The starting design is an antibody Fv that sits against a largely helical face of its target, a bacterial NIF system FeS cluster assembly NifU C-terminal domain-containing protein. All structures and binding effects described here are predictions, and none has been measured.

Target sequence: MSLLDQVEAALDTIRPYLLTDGGNVSVEEITPENVVKLKLLGACGSCPMSIMTLKAGIEEAIKKAVPEITGVEAVNLTDIDDPNAVLPENLR

Starting design: VH: QVQLVQSGAELKKPGSSVKVSCKASGYSFTKYNMNWVKQAPGQGLEWIGRIVVFDGSTHYNQDFKDKATLTVDKSTNTAYMELSSLRSEDTAVYYCARQLFKHFPDWGQGTLVTVSS VL: DIQMTQSPSTLSASVGDRVTITCKASENIDVLLSWYQQKPGKAPKLLIYGAKNLETGVPSRFSGSGSGTDFTLTISSLQPDDFATYYCGQRLGFTATFGQGTKVEVK

Here is the predicted structure of the unmutated complex.
Amino acid sequence: MSLLDQVEAALDTIRPYLLTDGGNVSVEEITPENVVKLKLLGACGSCPMSIMTLKAGIEEAIKKAVPEITGVEAVNLTDIDDPNAVLPENLR
Amino acid sequence: QVQLVQSGAELKKPGSSVKVSCKASGYSFTKYNMNWVKQAPGQGLEWIGRIVVFDGSTHYNQDFKDKATLTVDKSTNTAYMELSSLRSEDTAVYYCARQLFKHFPDWGQGTLVTVSS
Amino acid sequence: DIQMTQSPSTLSASVGDRVTITCKASENIDVLLSWYQQKPGKAPKLLIYGAKNLETGVPSRFSGSGSGTDFTLTISSLQPDDFATYYCGQRLGFTATFGQGTKVEVK
């Protein structure tokens, strides 16, 4: 099973939670340093603060299933350290 | 490794209040919601409410909205639940639980609160 | 609020038995159901999330299935460590609810 296949299998365990919130996720690449680059889709991609909590949860799910992964980055996110980021009501 | 360590057992009189603590370690405290669950003796699990650690906002089970108050102290990675106007039916073990998506992978060891006259 | 109803309330079984516990939600929760195990004096332990996904460190004799309103936890061959109370739980919206529990005890 490729590293990509393993990462996709990990994401599938949590995709039902994403779909309930009107979102999804695509893997854009896995870097030579084993960093997964994700694109958040649908409602997840349009709300910066839900993204911070969501990214943390996605990263935890991936790293638990695929210990070789060293990091997870979303390529379409506002920086999670951005002081202007706001957590949406439905993720609160 | 995630750990949630709760404060010790409490023996309280009716009408008083109690504040239970839950100290978190092994994860980024502000990135996950904290939930509280009641288990009365011999009974099942009853969800009390949750707090968004990042901004302190809360949502309560209607049965507990005038009973429980949830707060956090980000500087000490500690969540708190205060129970007011204690009555004998508040006697229970109280758990804190870390939320991941919509499930609870990590739980504190529980805090027994006993209310007796 | 979404009510969760488990059956049976109590189940007597022997080591080696196949054990099946059911959980019914009062409305459609898709696959957003979790199973927890609790032993006397201990905190609940997550076994399964998303109806069928085994939590890390949980033995493979545990499995979950179902979607919508009807869900099942199965223990393929009961071990001594599996005598416990089992709870299903859900949090589709902002409110979490649990089933009333199923006690699995030695026959």

Residues are numbered sequentially along each chain. Heavy-chain CDR-H3 lies across target I14, Y17, G57 and I58, with salt bridges from its R98 to target E60 and from its K102 to target D21. The other heavy-chain loops reach target M49, M52, A56 and R92, while light-chain contacts include target T13, P16, Y17, T20 and K64. This Fv is the first working design.

Heavy-chain L100 in CDR-H3 rests on target G57 and E60, and light-chain T56 in CDR-L2 grazes target K64. What do L100->A and T56->S do together?

Result: Predicted affinity falls sharply, and no reliable binding pose emerges. Alanine may be too short to cover target G57, though the two edits are not separated.

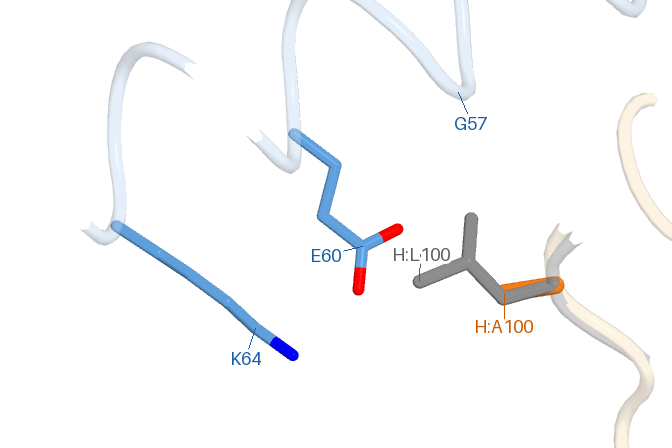
Heavy-chain L100->A overlaid on the earlier pose near target G57, E60 and K64, with the old side chain gray, the new one orange and target residues blue. Here and below, any dashes link polar atoms that lie close in one sampled model; the discussion ignores those that don't recur across predictions.

Heavy-chain F101 in CDR-H3 nestles among target I14, Y17, G57 and I58, while light-chain framework Y49 touches and hydrogen-bonds to target T13. How does F101->Y with Y49->P fare?

Result: The variant underperforms badly in silico and cannot be placed with confidence. A hydroxyl in a nonpolar pocket could be costly, as could a proline that removes the ring facing target T13.

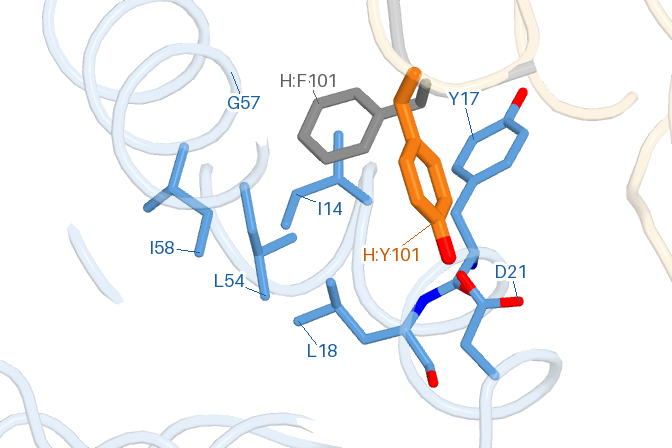
Heavy-chain F101->Y overlaid on the earlier pose among target I14, Y17, G57 and I58.

Heavy-chain F54 in CDR-H2 leans on target M49 and M52. What if F54->A accompanies heavy-chain L100->P, over target G57 and E60?

Result: Predicted affinity drops steeply, leaving the pose uncertain. Both edits remove nonpolar bulk, and proline may also distort CDR-H3.

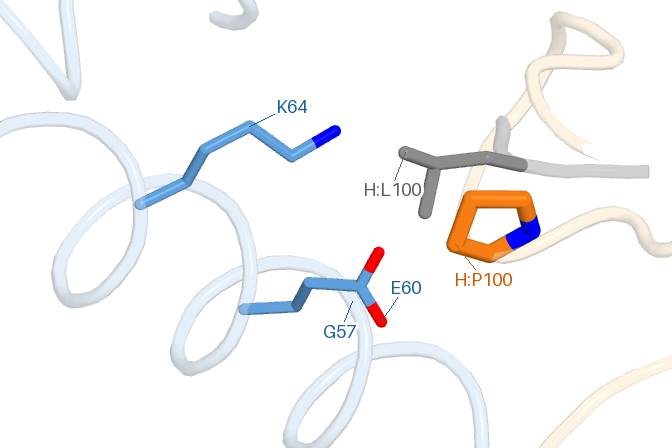
Heavy-chain L100->P near target G57, E60 and K64.

Heavy-chain H103 in CDR-H3 lies against target Y17 and hydrogen-bonds to it. What follows from H103->F alone?

Result: Predicted affinity rises greatly, and the edit enters the working design. Phenylalanine keeps the contact with target Y17 without the hydrogen bond, suggesting that a nonpolar ring is worth more here than a polar partner.

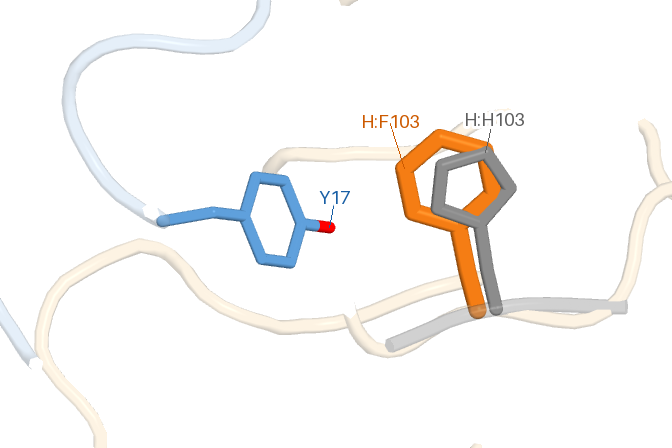
Heavy-chain H103->F beside target Y17.

Heavy-chain F101 now touches target I14, Y17, L54, G57 and I58, and light-chain E55 in CDR-L2 forms a salt bridge with target K64. What comes of F101->W with E55->D?

Result: This pair underperforms by a wide margin in silico. Tryptophan adds target L18 to its contacts, but heavy-chain L100 leaves target G57, and the shorter aspartate hardly reaches target K64. Crowding and the lost salt bridge are both plausible causes.

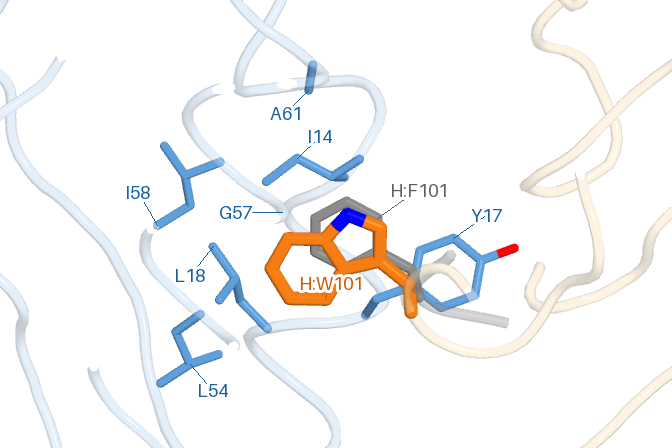
Heavy-chain F101->W among target I14, Y17, L18, L54, G57 and I58.

Heavy-chain Y32 in CDR-H1 rests on target A56, hydrogen-bonding to its backbone and to target E60, while light-chain L92 in CDR-L3 brushes target T20. How do Y32->F and L92->R compare with the working design?

Result: The variant outperforms it in silico, and both edits are kept. Phenylalanine gives up the hydrogen bonds and lies on target A56 and G57, while arginine only brushes target T20. This patch of small residues may suit a nonpolar ring, but neither edit is tested alone.

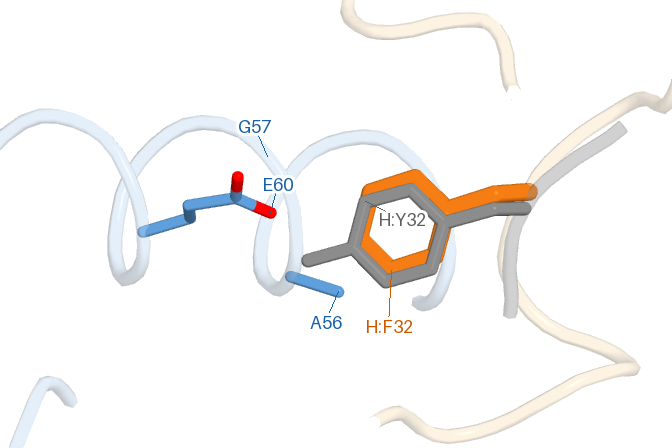
Heavy-chain Y32->F near target A56, G57 and E60.

Heavy-chain F54 now contacts target M49, and heavy-chain F101 sits among target I14, Y17, L18, G57 and I58. What happens with F54->W and F101->W?

Result: There is a large fall in predicted affinity. Heavy-chain W54 meets target M52 and P83, and W101 adds target L54, but heavy-chain F32 and L100 both lose target G57. The larger ring at 101 may push its neighbors off the helix.

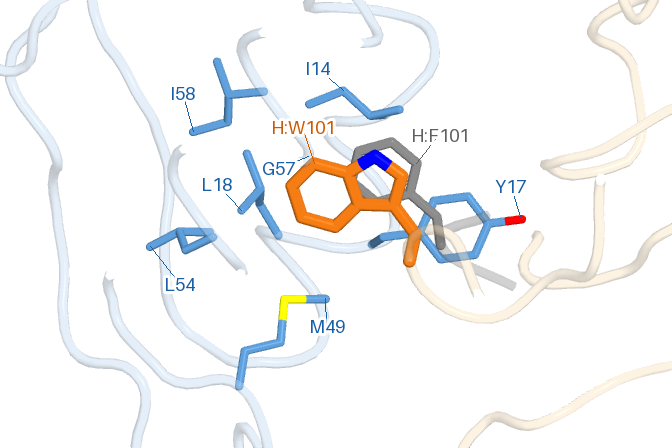
Heavy-chain F101->W among target I14, Y17, L18, M49, L54, G57 and I58.

Heavy-chain L100 still covers target G57 and E60. What does L100->N do by itself?

Result: Predicted affinity falls a long way. Asparagine scarcely reaches either residue, and the pose shifts. Together with the alanine and proline variants, this suggests that the position needs a sizeable nonpolar side chain.

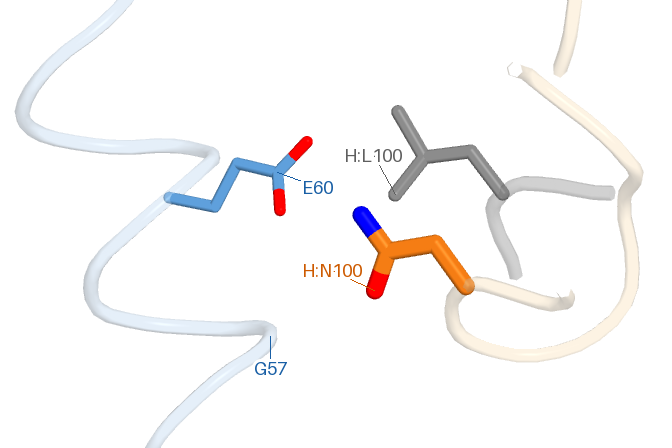
Heavy-chain L100->N near target G57 and E60.

Neither heavy-chain N33 in CDR-H1 nor light-chain T95 in CDR-L3 has a lasting contact with the target. What is the effect of N33->Y with T95->P?

Result: Predicted affinity rises, and the working design takes both edits. Tyrosine reaches target M49 and T53, while proline makes no consistent contact. The added packing is a likely contributor, although proline could help by stiffening its loop.

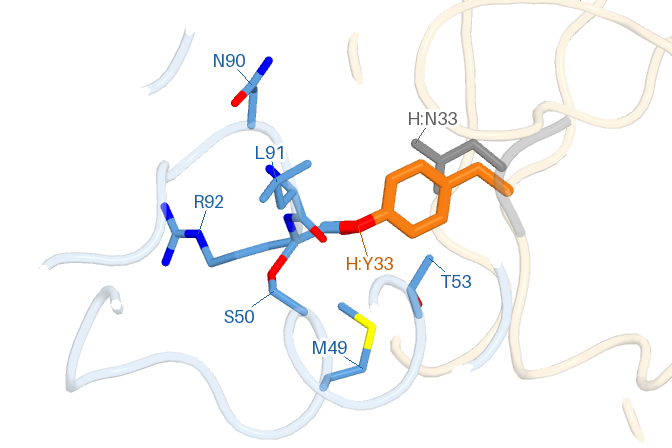
Heavy-chain N33->Y near target M49, S50 and T53.

Heavy-chain V52 in CDR-H2 now lacks a stable target contact, whereas heavy-chain R98 in CDR-H3 pairs with target E60. How does V52->W with R98->T perform?

Result: It underperforms heavily in silico. Tryptophan touches target S50 and M52 and hydrogen-bonds to target T53, but the salt bridge disappears, the pose moves and heavy-chain Y33 loses target M49. The new contacts apparently cannot offset the disruption.

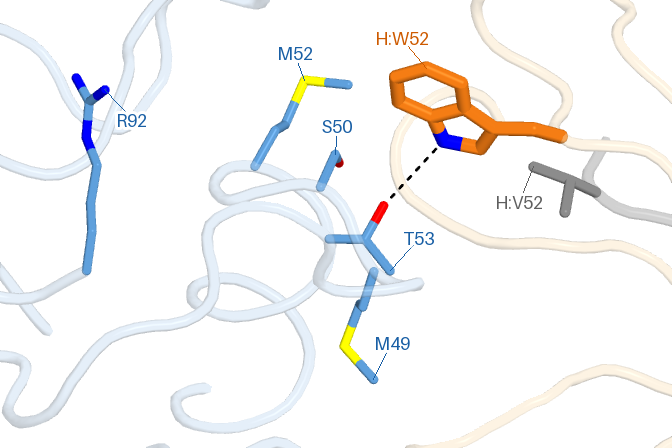
Heavy-chain V52->W near target M49, S50, M52 and T53.

Light-chain V31 in CDR-L1 touches target P16. What does V31->G change?

Result: Predicted affinity is about the same, and the working design keeps valine. Glycine gives up the contact, which seems dispensable, perhaps because light-chain L32 also covers target P16.

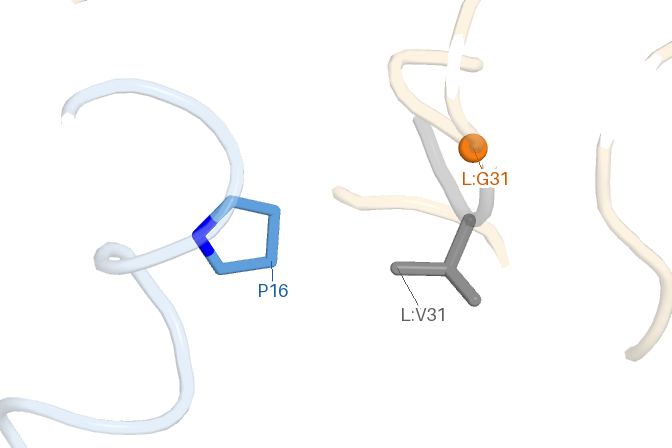
Light-chain V31->G beside target P16.

Heavy-chain F54 now rests on target M52, and heavy-chain F103 on target Y17. Where do F54->A and F103->N lead?

Result: Predicted affinity falls. Alanine only skims target M49, while asparagine touches and hydrogen-bonds to target Y17. Elsewhere, heavy-chain F101 loses target L18, light-chain N53 loses its hydrogen bond to target T13, and heavy-chain D106 nears the like charge of target E60. Removing either ring could be responsible.

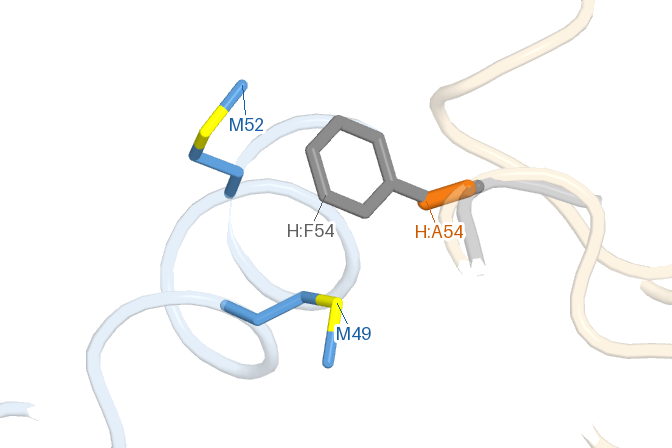
Heavy-chain F54->A near target M49 and M52.

Heavy-chain R98 forms a salt bridge with target E60. How does the single edit R98->Y turn out?

Result: The variant underperforms severely in silico, with no dependable pose. Tyrosine, like threonine earlier, carries no positive charge, so the charge pair probably helps anchor the Fv.

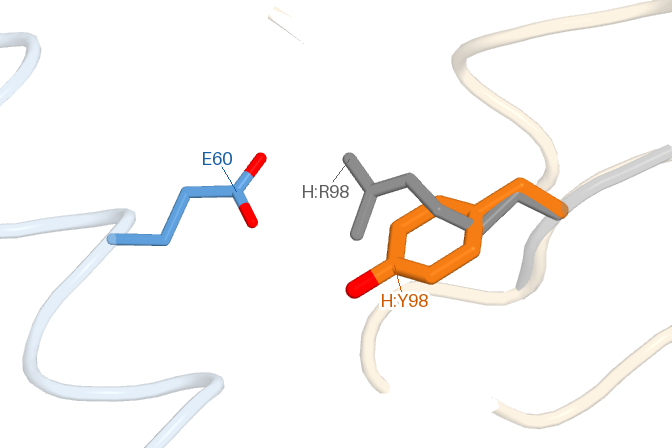
Heavy-chain R98->Y overlaid on the earlier pose beside target E60.

Heavy-chain F32 contacts target A56, and heavy-chain F103 contacts target Y17. What do F32->A and F103->M bring?

Result: The pair underperforms in silico. Methionine still meets target Y17, but alanine no longer holds target A56, and heavy-chain Y33 loses target M49. Weaker CDR-H1 packing may explain this, though methionine may also be a poor substitute for a ring.

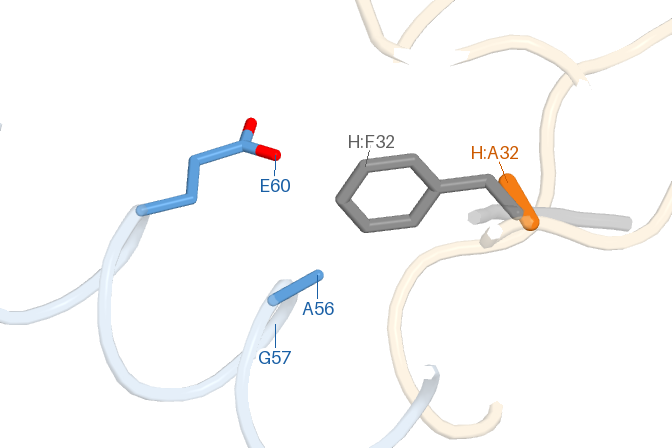
Heavy-chain F32->A near target A56, G57 and E60.

Heavy-chain V52 has no regular target partner, and heavy-chain F101 fits among target I14, Y17, L18, G57 and I58. What about V52->F with F101->Y?

Result: Predicted affinity falls sharply. Heavy-chain F52 reaches target M52 and T53, and Y101 adds target L54 and hydrogen bonds to the backbone of target G57 and I58, while heavy-chain Y33 loses target M49. These contacts do not readily explain so large a fall. Burying a hydroxyl or adding bulk at 52 may carry a cost.

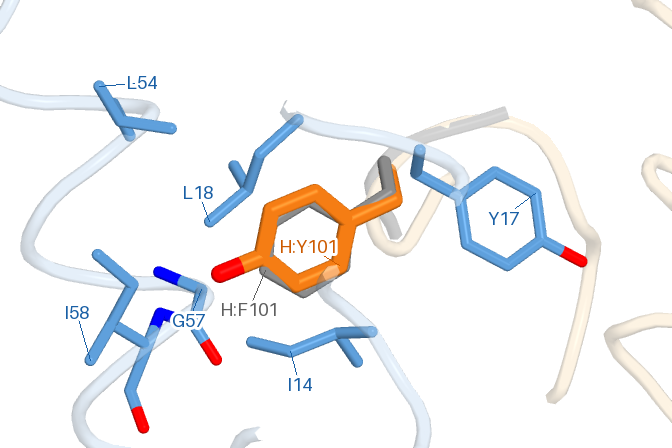
Heavy-chain F101->Y among target I14, Y17, L18, L54, G57 and I58.

Light-chain N53 in CDR-L2 touches target T13 and hydrogen-bonds to its backbone. How does N53->L fare?

Result: It underperforms in silico. Leucine still touches target T13, but that residue's hydrogen bonds with light-chain positions 53 and 49 are gone, and heavy-chain Y33 loses target M49. This edge seems to need a polar partner.

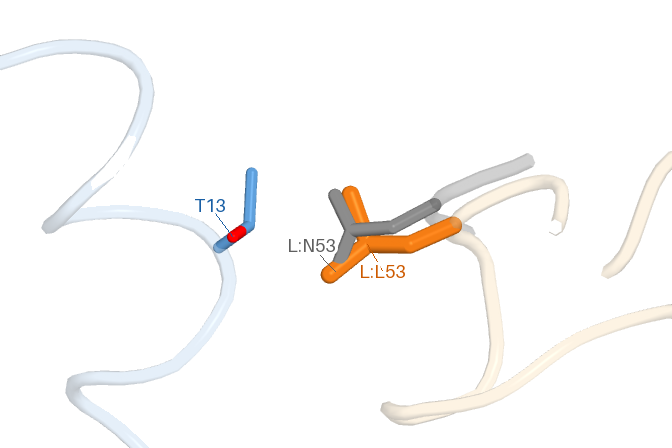
Light-chain N53->L beside target T13.

The best design overall carries heavy-chain Y32->F, N33->Y and H103->F with light-chain L92->R and T95->P. It far outperforms the starting design in silico, and its interface is predicted with confidence.

Final design: VH: QVQLVQSGAELKKPGSSVKVSCKASGYSFTKFYMNWVKQAPGQGLEWIGRIVVFDGSTHYNQDFKDKATLTVDKSTNTAYMELSSLRSEDTAVYYCARQLFKFFPDWGQGTLVTVSS VL: DIQMTQSPSTLSASVGDRVTITCKASENIDVLLSWYQQKPGKAPKLLIYGAKNLETGVPSRFSGSGSGTDFTLTISSLQPDDFATYYCGQRRGFPATFGQGTKVEVK

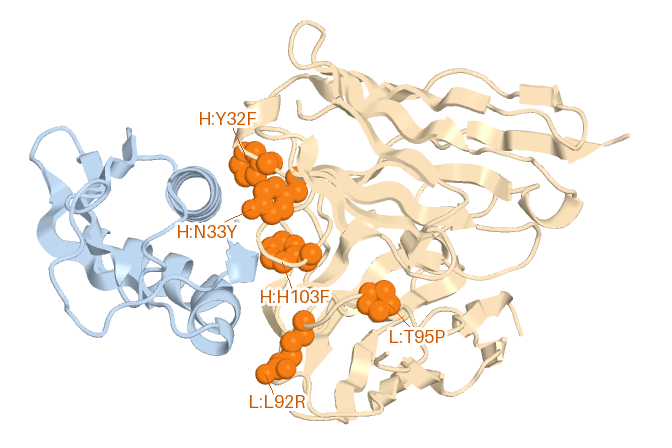
The whole final complex, with the target pale blue, the binder pale orange and side chains that differ from the start as orange spheres.

Against this target, the predictions favor a nonpolar core in heavy-chain CDR-H3: leucine at 100 over target G57, phenylalanine at 101 among target I14, Y17, L18 and I58, and phenylalanine at 103 against target Y17. Rings at heavy-chain 32 and 33 extend the packing to target A56, M49 and T53. The evidence for heavy-chain 32, 33 and 101 comes only from paired edits.

Around this core, they favor a positive heavy-chain R98 facing target E60 and a hydrogen-bonding light-chain N53 at target T13. The best design also retains salt bridges from heavy-chain K102 to target D21 and from light-chain E55 to target K64, though neither is tested alone, while light-chain 31 tolerates glycine. The predictions argue against a small or polar residue at heavy-chain 100, loss of charge at heavy-chain 98 and a nonpolar residue at light-chain 53. Less directly, they discourage enlarging heavy-chain 52 or 101, where extra contacts come with lower predicted affinity.